# Substitutions in a minibinder against ribosomal protein bL17

The target was the bacterial large ribosomal subunit protein bL17.

Target sequence: MRHKSSKLGFGKSAAYRKALMRELAASLVLHEKIETTVTKAKALRPYAERLVTLAKVDSVAARRKADRSIARKPALKKLFEVIGPKYKNRPGGYLRIRKTGQRAGDSGEQAIISFV

Starting binder sequence: DNVIKMEAKFINYKGKDYLVFIEYDDEGNYELTLTAPPPVRGKANSKEELEEKLKELVEEYVKKYE

Modelled complex:
Amino acid sequence: MRHKSSKLGFGKSAAYRKALMRELAASLVLHEKIETTVTKAKALRPYAERLVTLAKVDSVAARRKADRSIARKPALKKLFEVIGPKYKNRPGGYLRIRKTGQRAGDSGEQAIISFV
Amino acid sequence: DNVIKMEAKFINYKGKDYLVFIEYDDEGNYELTLTAPPPVRGKANSKEELEEKLKELVEEYVKKYE
């Protein structure tokens, strides 16, 4: 088991992670530059890069597939209408992570993840 | 450029945990999403207001959908 305990309840880690990734991807697409923990940024990068690759070809099928993995209709729209076309000719490496240092308390090391 | 910060927080209400996603900037703008079927969204205009709005968001969801 990769994560032994949930923070606030039994049995929530998988659903929680899915909901979190969908919202993080939405926020990244809408704002194009976000700050979160290094751990979340590193997990988000391959997840979001797959979405960008999917969005290079805009079709009903592609939009339906992406919709399962990104929250919010405005984010889905921007993914296909702005982000996908912008990176159409780039074979990968759409996102960069830059560490910003430690924060007070135990919130973990922070990073900025952004489109190149 | 203003960087949007992201947090996730569990709110315990009547023994059940609710996940709320928080997006915020340095200008005191907070956007809240209760990740539930259906999702419920809210806003807070200061850090001081945030804790009350988090509780209100969950209470509103429970009242309407449970």

All structures and outcomes described here were computed predictions, untested by experiment.

## Trial 1: threonine 35 to tyrosine

The threonine 35 to tyrosine variant was predicted to bind better than the starting design and became the reference for further substitutions. In a binder loop, Thr35 had only grazed target Ala19 and Glu23, whereas Tyr35 rested against Ala19. The larger ring probably covered helix surface that threonine could hardly reach. Binder Met6 also exchanged contact with target Ser27 for target Glu23.

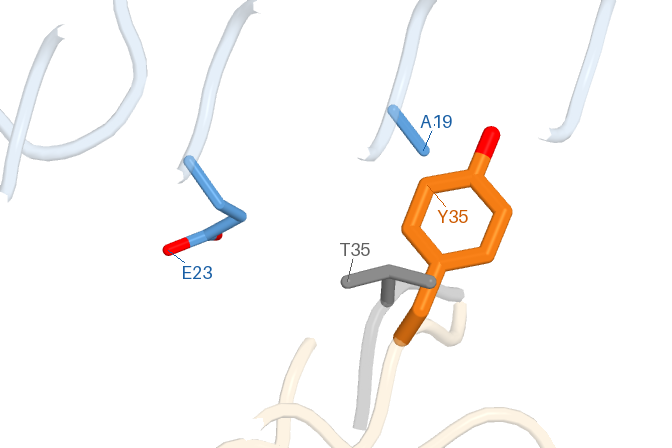
Threonine 35 (gray, old) to tyrosine (orange, new), with target Ala19 and Glu23 (blue). The close-ups each come from a single predicted structure, whose polar contacts are dashed; the text counts only contacts that most of the models share.

## Trial 2: phenylalanine 21 to tyrosine

Phenylalanine 21 to tyrosine was tried, and modelled binding dropped sharply. From the binder's second strand, Phe21 had nestled against target Ala19, Leu20 and Glu23; the variant could not be placed reliably. Burying a hydroxyl in this largely nonpolar site was probably costly.

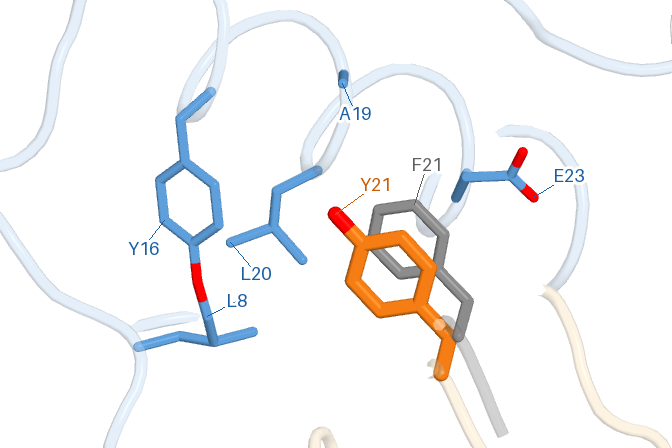
Phenylalanine 21 to tyrosine, with target Ala19, Leu20 and Glu23.

## Trial 3: phenylalanine 10 to tryptophan

The predicted effect of phenylalanine 10 to tryptophan on binding was detrimental. Binder Phe10, on the first strand, had touched both Phe10 and Tyr16 of the target, but tryptophan kept only Tyr16. Its bulkier rings apparently fitted this aromatic patch less well.

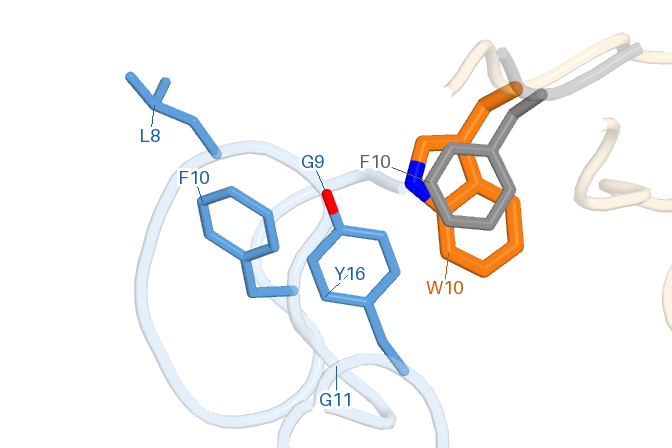
Phenylalanine 10 to tryptophan, with target Phe10, Gly11 and Tyr16.

## Trial 4: alanine 8 to tyrosine

Alanine 8 to tyrosine, placed in the reference, shifted predicted binding very unfavorably. On the first strand, Ala8 had just brushed target Tyr16 and Leu20. Tyrosine lay against target Leu20 and Lys40, and binder Tyr35 gained contact with target Tyr16. Despite these additions, the ring may have been too large for the surfaces to settle together.

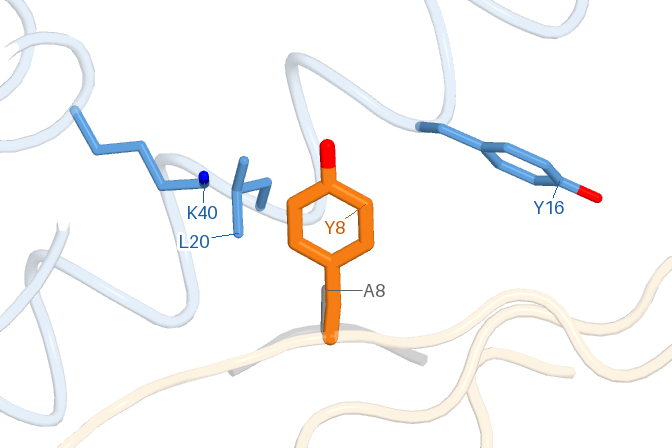
Alanine 8 to tyrosine, with target Tyr16, Leu20 and Lys40.

## Trial 5: isoleucine 4 to methionine

With isoleucine 4 changed to methionine, the design was expected to bind about equally well, and the reference kept isoleucine. Both loop residues leaned on target His31 and formed a backbone hydrogen bond with target Glu35, suggesting that either nonpolar side chain served. Binder Val3 and Phe10 lost some packing, and Met6 its backbone bond to target Glu35, without evident cost.

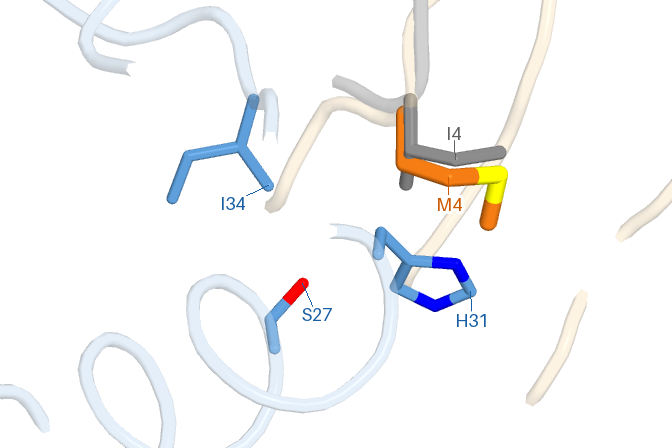
Isoleucine 4 to methionine, with target Ser27, His31 and Ile34.

## Trial 6: leucine 19 to glutamate

The leucine 19 to glutamate variant looked like a far worse binder than the reference in the prediction. Leu19, on the second strand, had lain against target Tyr16, and no dependable binding arrangement emerged with glutamate. A carboxylate, which prefers water, was probably ill suited to that hydrophobic contact.

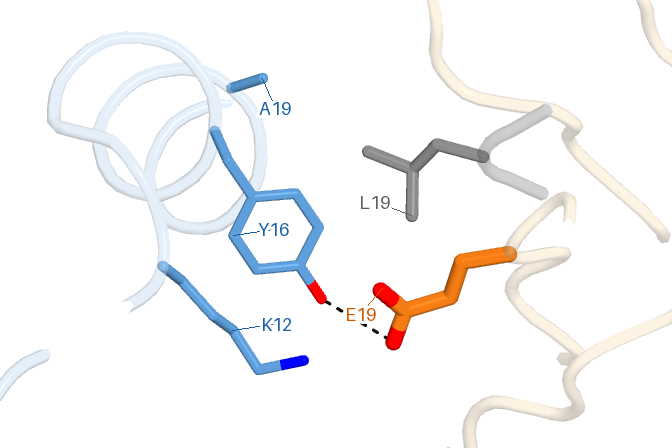
Leucine 19 to glutamate, with target Lys12, Tyr16 and Ala19.

## Trial 7: leucine 19 to valine

When leucine 19 to valine was tried, computed binding fell. Valine retained target Tyr16 and added target Phe10. Binder Phe21 also reached target Tyr16, and binder Arg41 formed a salt bridge with target Glu23. These gains left the decline unexplained, although valine's shorter, differently branched shape may have mattered.

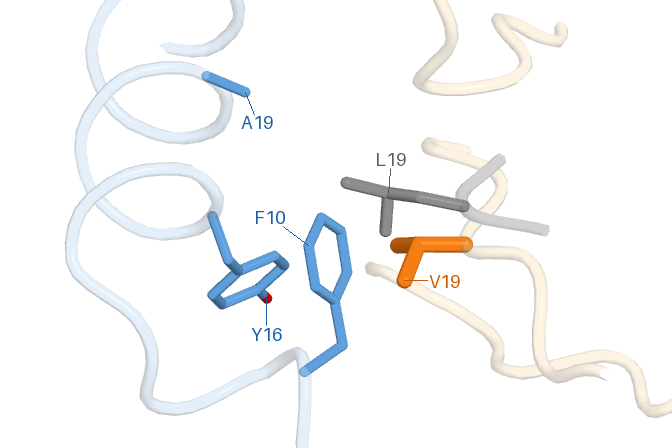
Leucine 19 to valine, with target Phe10, Tyr16 and Ala19.

## Trial 8: isoleucine 4 to histidine

The modelled effect of isoleucine 4 to histidine on binding was unfavorable. Histidine preserved the contacts with target His31 and Glu35, while binder Asp1 gained a salt bridge to target Lys33 and binder Glu23 a hydrogen bond to target His31. Binder Met6 lost its backbone bond, but that had been harmless in trial 5, so histidine's polarity or shape was the likelier cause.

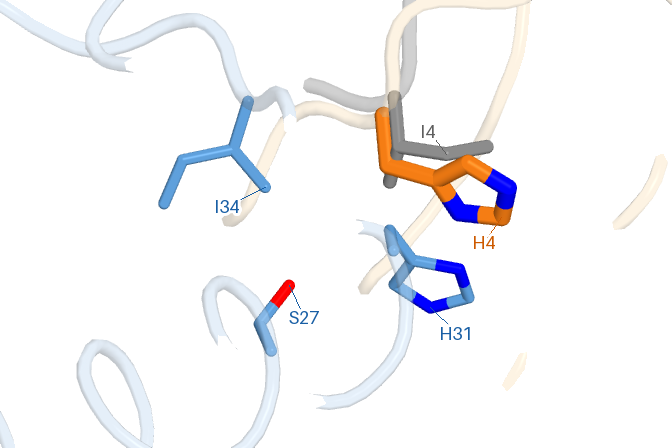
Isoleucine 4 to histidine, with target Ser27, His31 and Ile34.

## Trial 9: glutamate 23 to threonine

Introducing glutamate 23 to threonine greatly weakened predicted binding. Binder Glu23, on the second strand, had made a hydrogen bond to target Ser27 and a salt bridge to target Arg72. Short, neutral threonine scarcely reached Ser27. New salt bridges from binder Asp1 and Glu31 to target Lys33 and Arg72, respectively, apparently could not compensate.

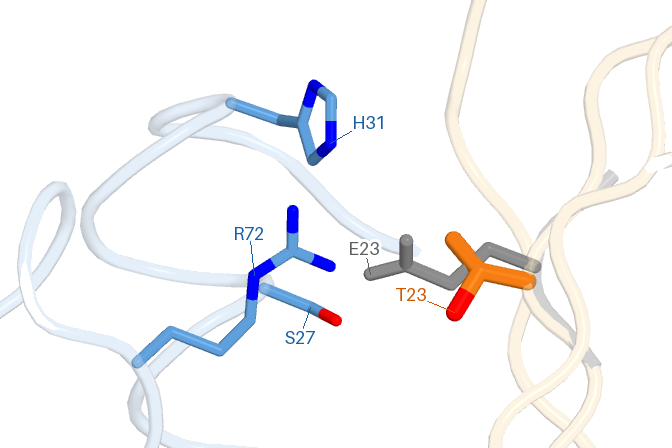
Glutamate 23 to threonine, with target Ser27, His31 and Arg72.

## Trial 10: lysine 5 to arginine and alanine 44 to valine

With lysine 5 changed to arginine and alanine 44 to valine, the design was expected to bind better, and both substitutions joined the reference. On the first strand, Lys5 had simply touched target Glu35. Arginine added a salt bridge to it and lay against target Arg103 despite their like charges.

Elsewhere, binder Ile4 reached target Ile34 and binder Glu23 hydrogen-bonded to target His31, while binder Val3 lost some packing and Met6 its backbone bond. Position 44, on the fourth strand, made no persistent target contact before or after. Arginine offered the more visible explanation, but neither substitution was tested alone.

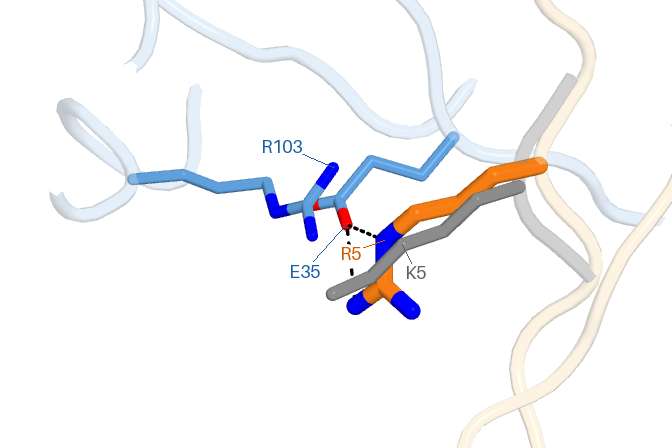
Lysine 5 to arginine, with target Glu35 and Arg103.

## Trial 11: arginine 5 to glutamate and phenylalanine 10 to tyrosine

The variant combining arginine 5 to glutamate with phenylalanine 10 to tyrosine was modelled as a far worse binder, and its placement was uncertain. Arg5 had paired with target Glu35, which glutamate would be expected to repel. Tyrosine added a hydroxyl to a ring that had touched target Gly11 and Tyr16. Either change could have contributed.

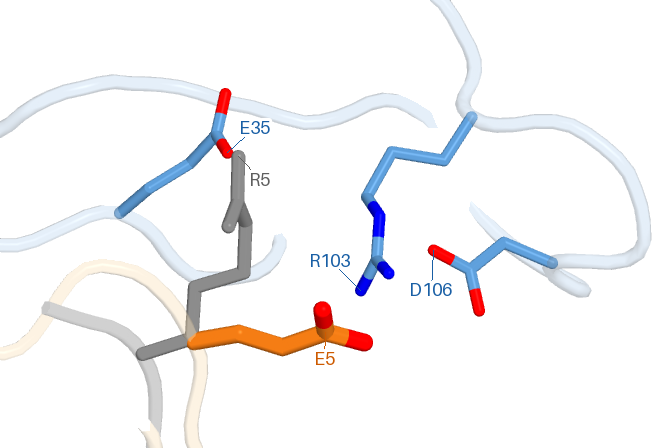
Arginine 5 to glutamate, overlaid on the reference pose, with target Glu35, Arg103 and Asp106.

## Trial 12: phenylalanine 21 to tyrosine and threonine 33 to arginine

Phenylalanine 21 to tyrosine was tried with threonine 33 to arginine, and predicted binding fell steeply. Tyr21 hydrogen-bonded to the backbone of target Ala19 and Leu20 but lost phenylalanine's packing against Ala19. On the third strand, Thr33 had skimmed target Glu23, whereas Arg33 pressed against the similarly charged target Arg72. Repulsion may have contributed, though Tyr21 alone had already been very damaging.

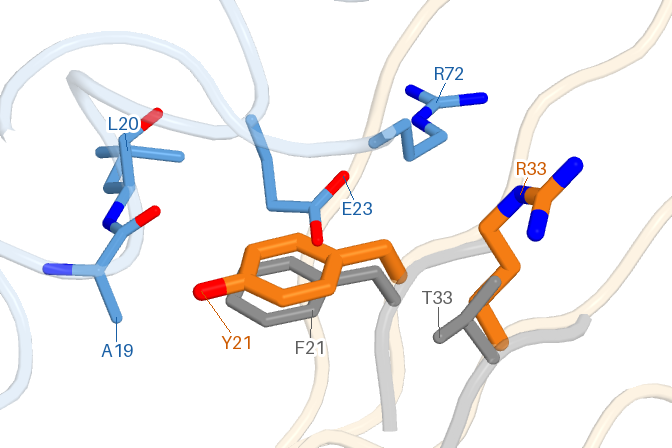
Phenylalanine 21 to tyrosine and threonine 33 to arginine, with target Ala19, Leu20, Glu23 and Arg72.

## Trial 13: alanine 8 to serine and phenylalanine 10 to leucine

The joint effect of alanine 8 to serine and phenylalanine 10 to leucine on computed binding was detrimental. Serine replaced alanine's packing against target Tyr16 with a hydrogen bond. Leucine lost phenylalanine's contacts with target Gly11 and Tyr16 and merely brushed target Leu8. Reduced nonpolar coverage of Tyr16, from either change, was a plausible cause.

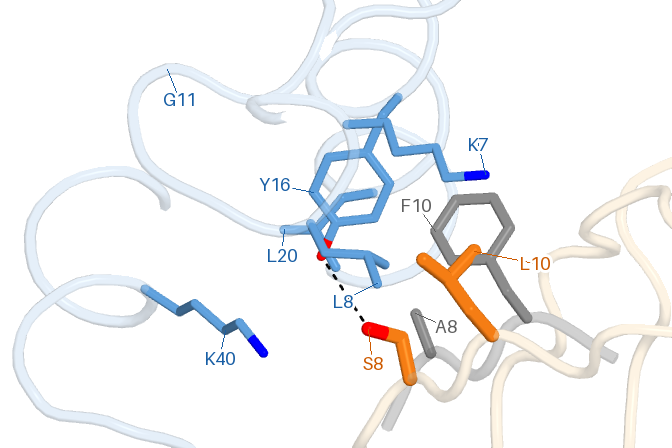
Alanine 8 to serine and phenylalanine 10 to leucine, with target Leu8, Gly11, Tyr16 and Leu20.

## Trial 14: leucine 19 to isoleucine

Leucine 19 to isoleucine, placed in the reference, shifted modelled binding sharply downward. Both isomers touched target Tyr16, so the contacts did not explain the loss. Together with the valine result, it suggested that branching next to the backbone suited this site poorly.

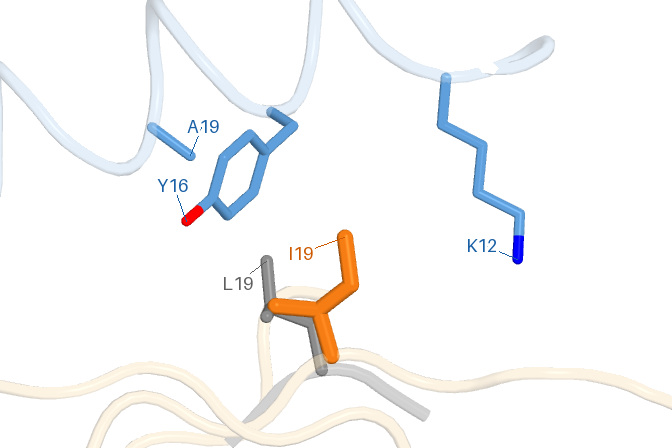
Leucine 19 to isoleucine, with target Lys12, Tyr16 and Ala19.

## Trial 15: phenylalanine 10 to histidine

With phenylalanine 10 changed to histidine, the design was expected to bind worse. Phenylalanine had rested on target Gly11 and Tyr16, while histidine held no lasting contact. The smaller, more polar ring probably had less tendency to bury itself there.

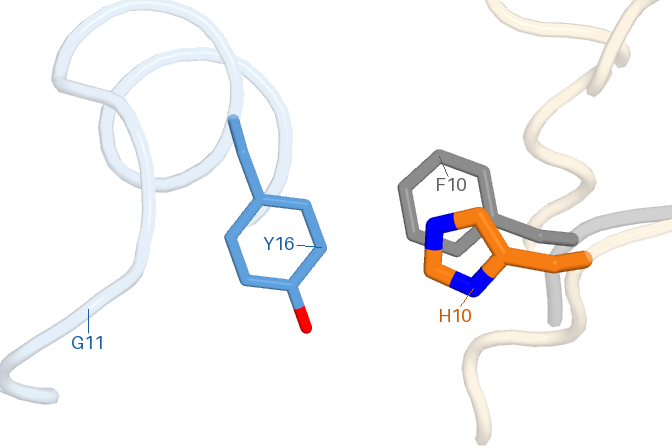
Phenylalanine 10 to histidine, with target Gly11 and Tyr16.

## Trial 16: alanine 8 to proline

The alanine 8 to proline variant looked like a better binder in the prediction and became the reference. Proline kept alanine's contact with target Tyr16 and added target Leu20, while binder Glu23 gained packing against target His31. Proline often disrupts strands, but here its compact nonpolar ring seemed to fill a space too small for tyrosine.

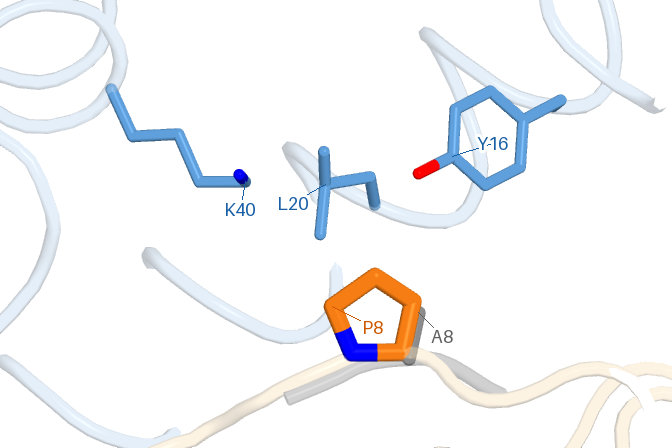
Alanine 8 to proline, with target Tyr16, Leu20 and Lys40.

## Trial 17: proline 8 to glutamate and phenylalanine 21 to valine

Proline 8 to glutamate was tried with phenylalanine 21 to valine; modelled binding dropped greatly, and no trustworthy complex emerged. Between them, Pro8 and Phe21 had covered target Tyr16, Ala19, Leu20 and Glu23. Adding a charge and removing the aromatic ring probably undermined this hydrophobic cluster, though their effects could not be separated.

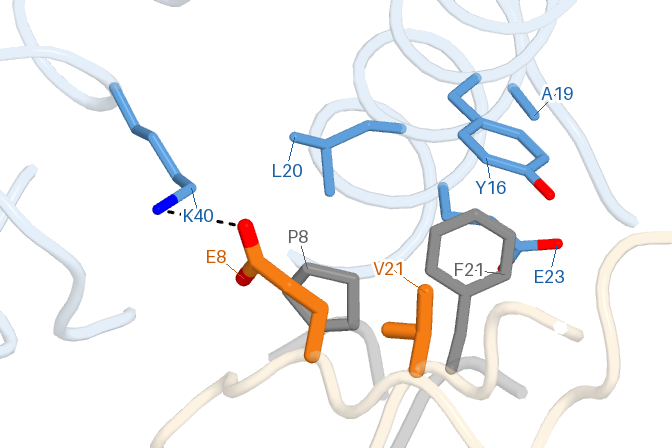
Proline 8 to glutamate and phenylalanine 21 to valine, with target Tyr16, Ala19, Leu20 and Glu23.

## Trial 18: valine 3 to isoleucine

The predicted effect of valine 3 to isoleucine on binding was roughly neutral, and valine stayed. In the binder's opening loop, Val3 had touched target Glu35; isoleucine also reached target Lys33 and Ile34. Broader contact along this target strand brought no evident benefit.

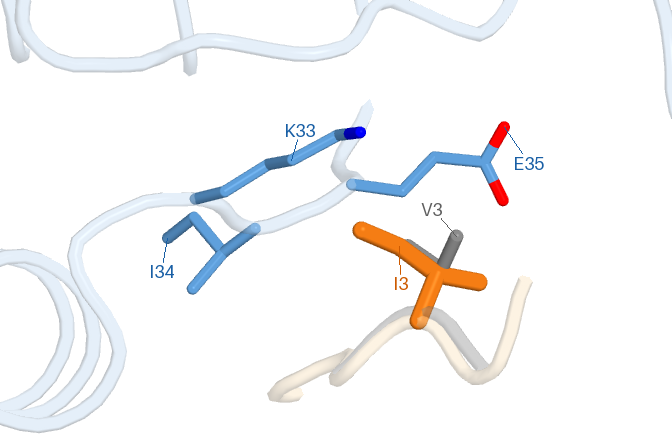
Valine 3 to isoleucine, with target Lys33, Ile34 and Glu35.

## The final design and the target's preferences

The best design carried threonine 35 to tyrosine, lysine 5 to arginine, alanine 44 to valine and alanine 8 to proline. It was predicted to bind far better than the starting design, with a confidently modelled interface.

Final binder sequence: DNVIRMEPKFINYKGKDYLVFIEYDDEGNYELTLYAPPPVRGKVNSKEELEEKLKELVEEYVKKYE

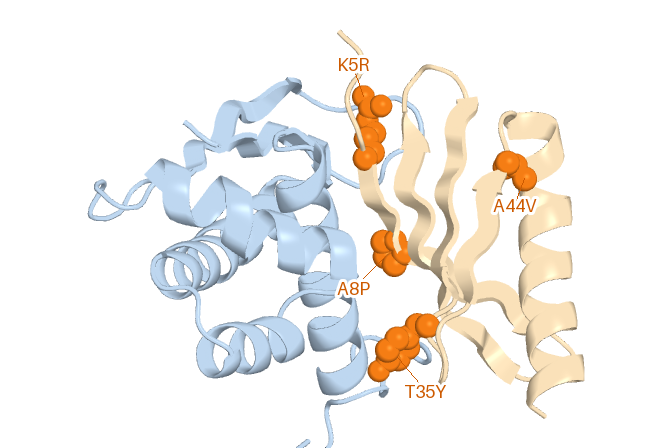
The final complex, with the target pale blue, the binder pale orange and the substituted side chains as orange spheres.

The predictions favored closely fitted hydrophobic side chains against the target helix bearing Tyr16, Ala19 and Leu20: compact proline at binder position 8, phenylalanine at 10 and 21, leucine at 19 and a tyrosine ring at 35. They also favored glutamate at binder position 23, reaching target Ser27, His31 and Arg72, and arginine at 5, facing target Glu35, although arginine's gain was seen only together with Val44. The binder's opening loop was more tolerant, accepting valine or isoleucine at 3 and isoleucine or methionine at 4.

Among single substitutions, the predictions disfavored histidine at 4, a bulky ring at 8, tryptophan or histidine at 10, negative charge or branching next to the backbone at 19, an added hydroxyl at 21 and a short, neutral residue at 23. Matching the target's shape and polarity appeared to matter more than adding contacts.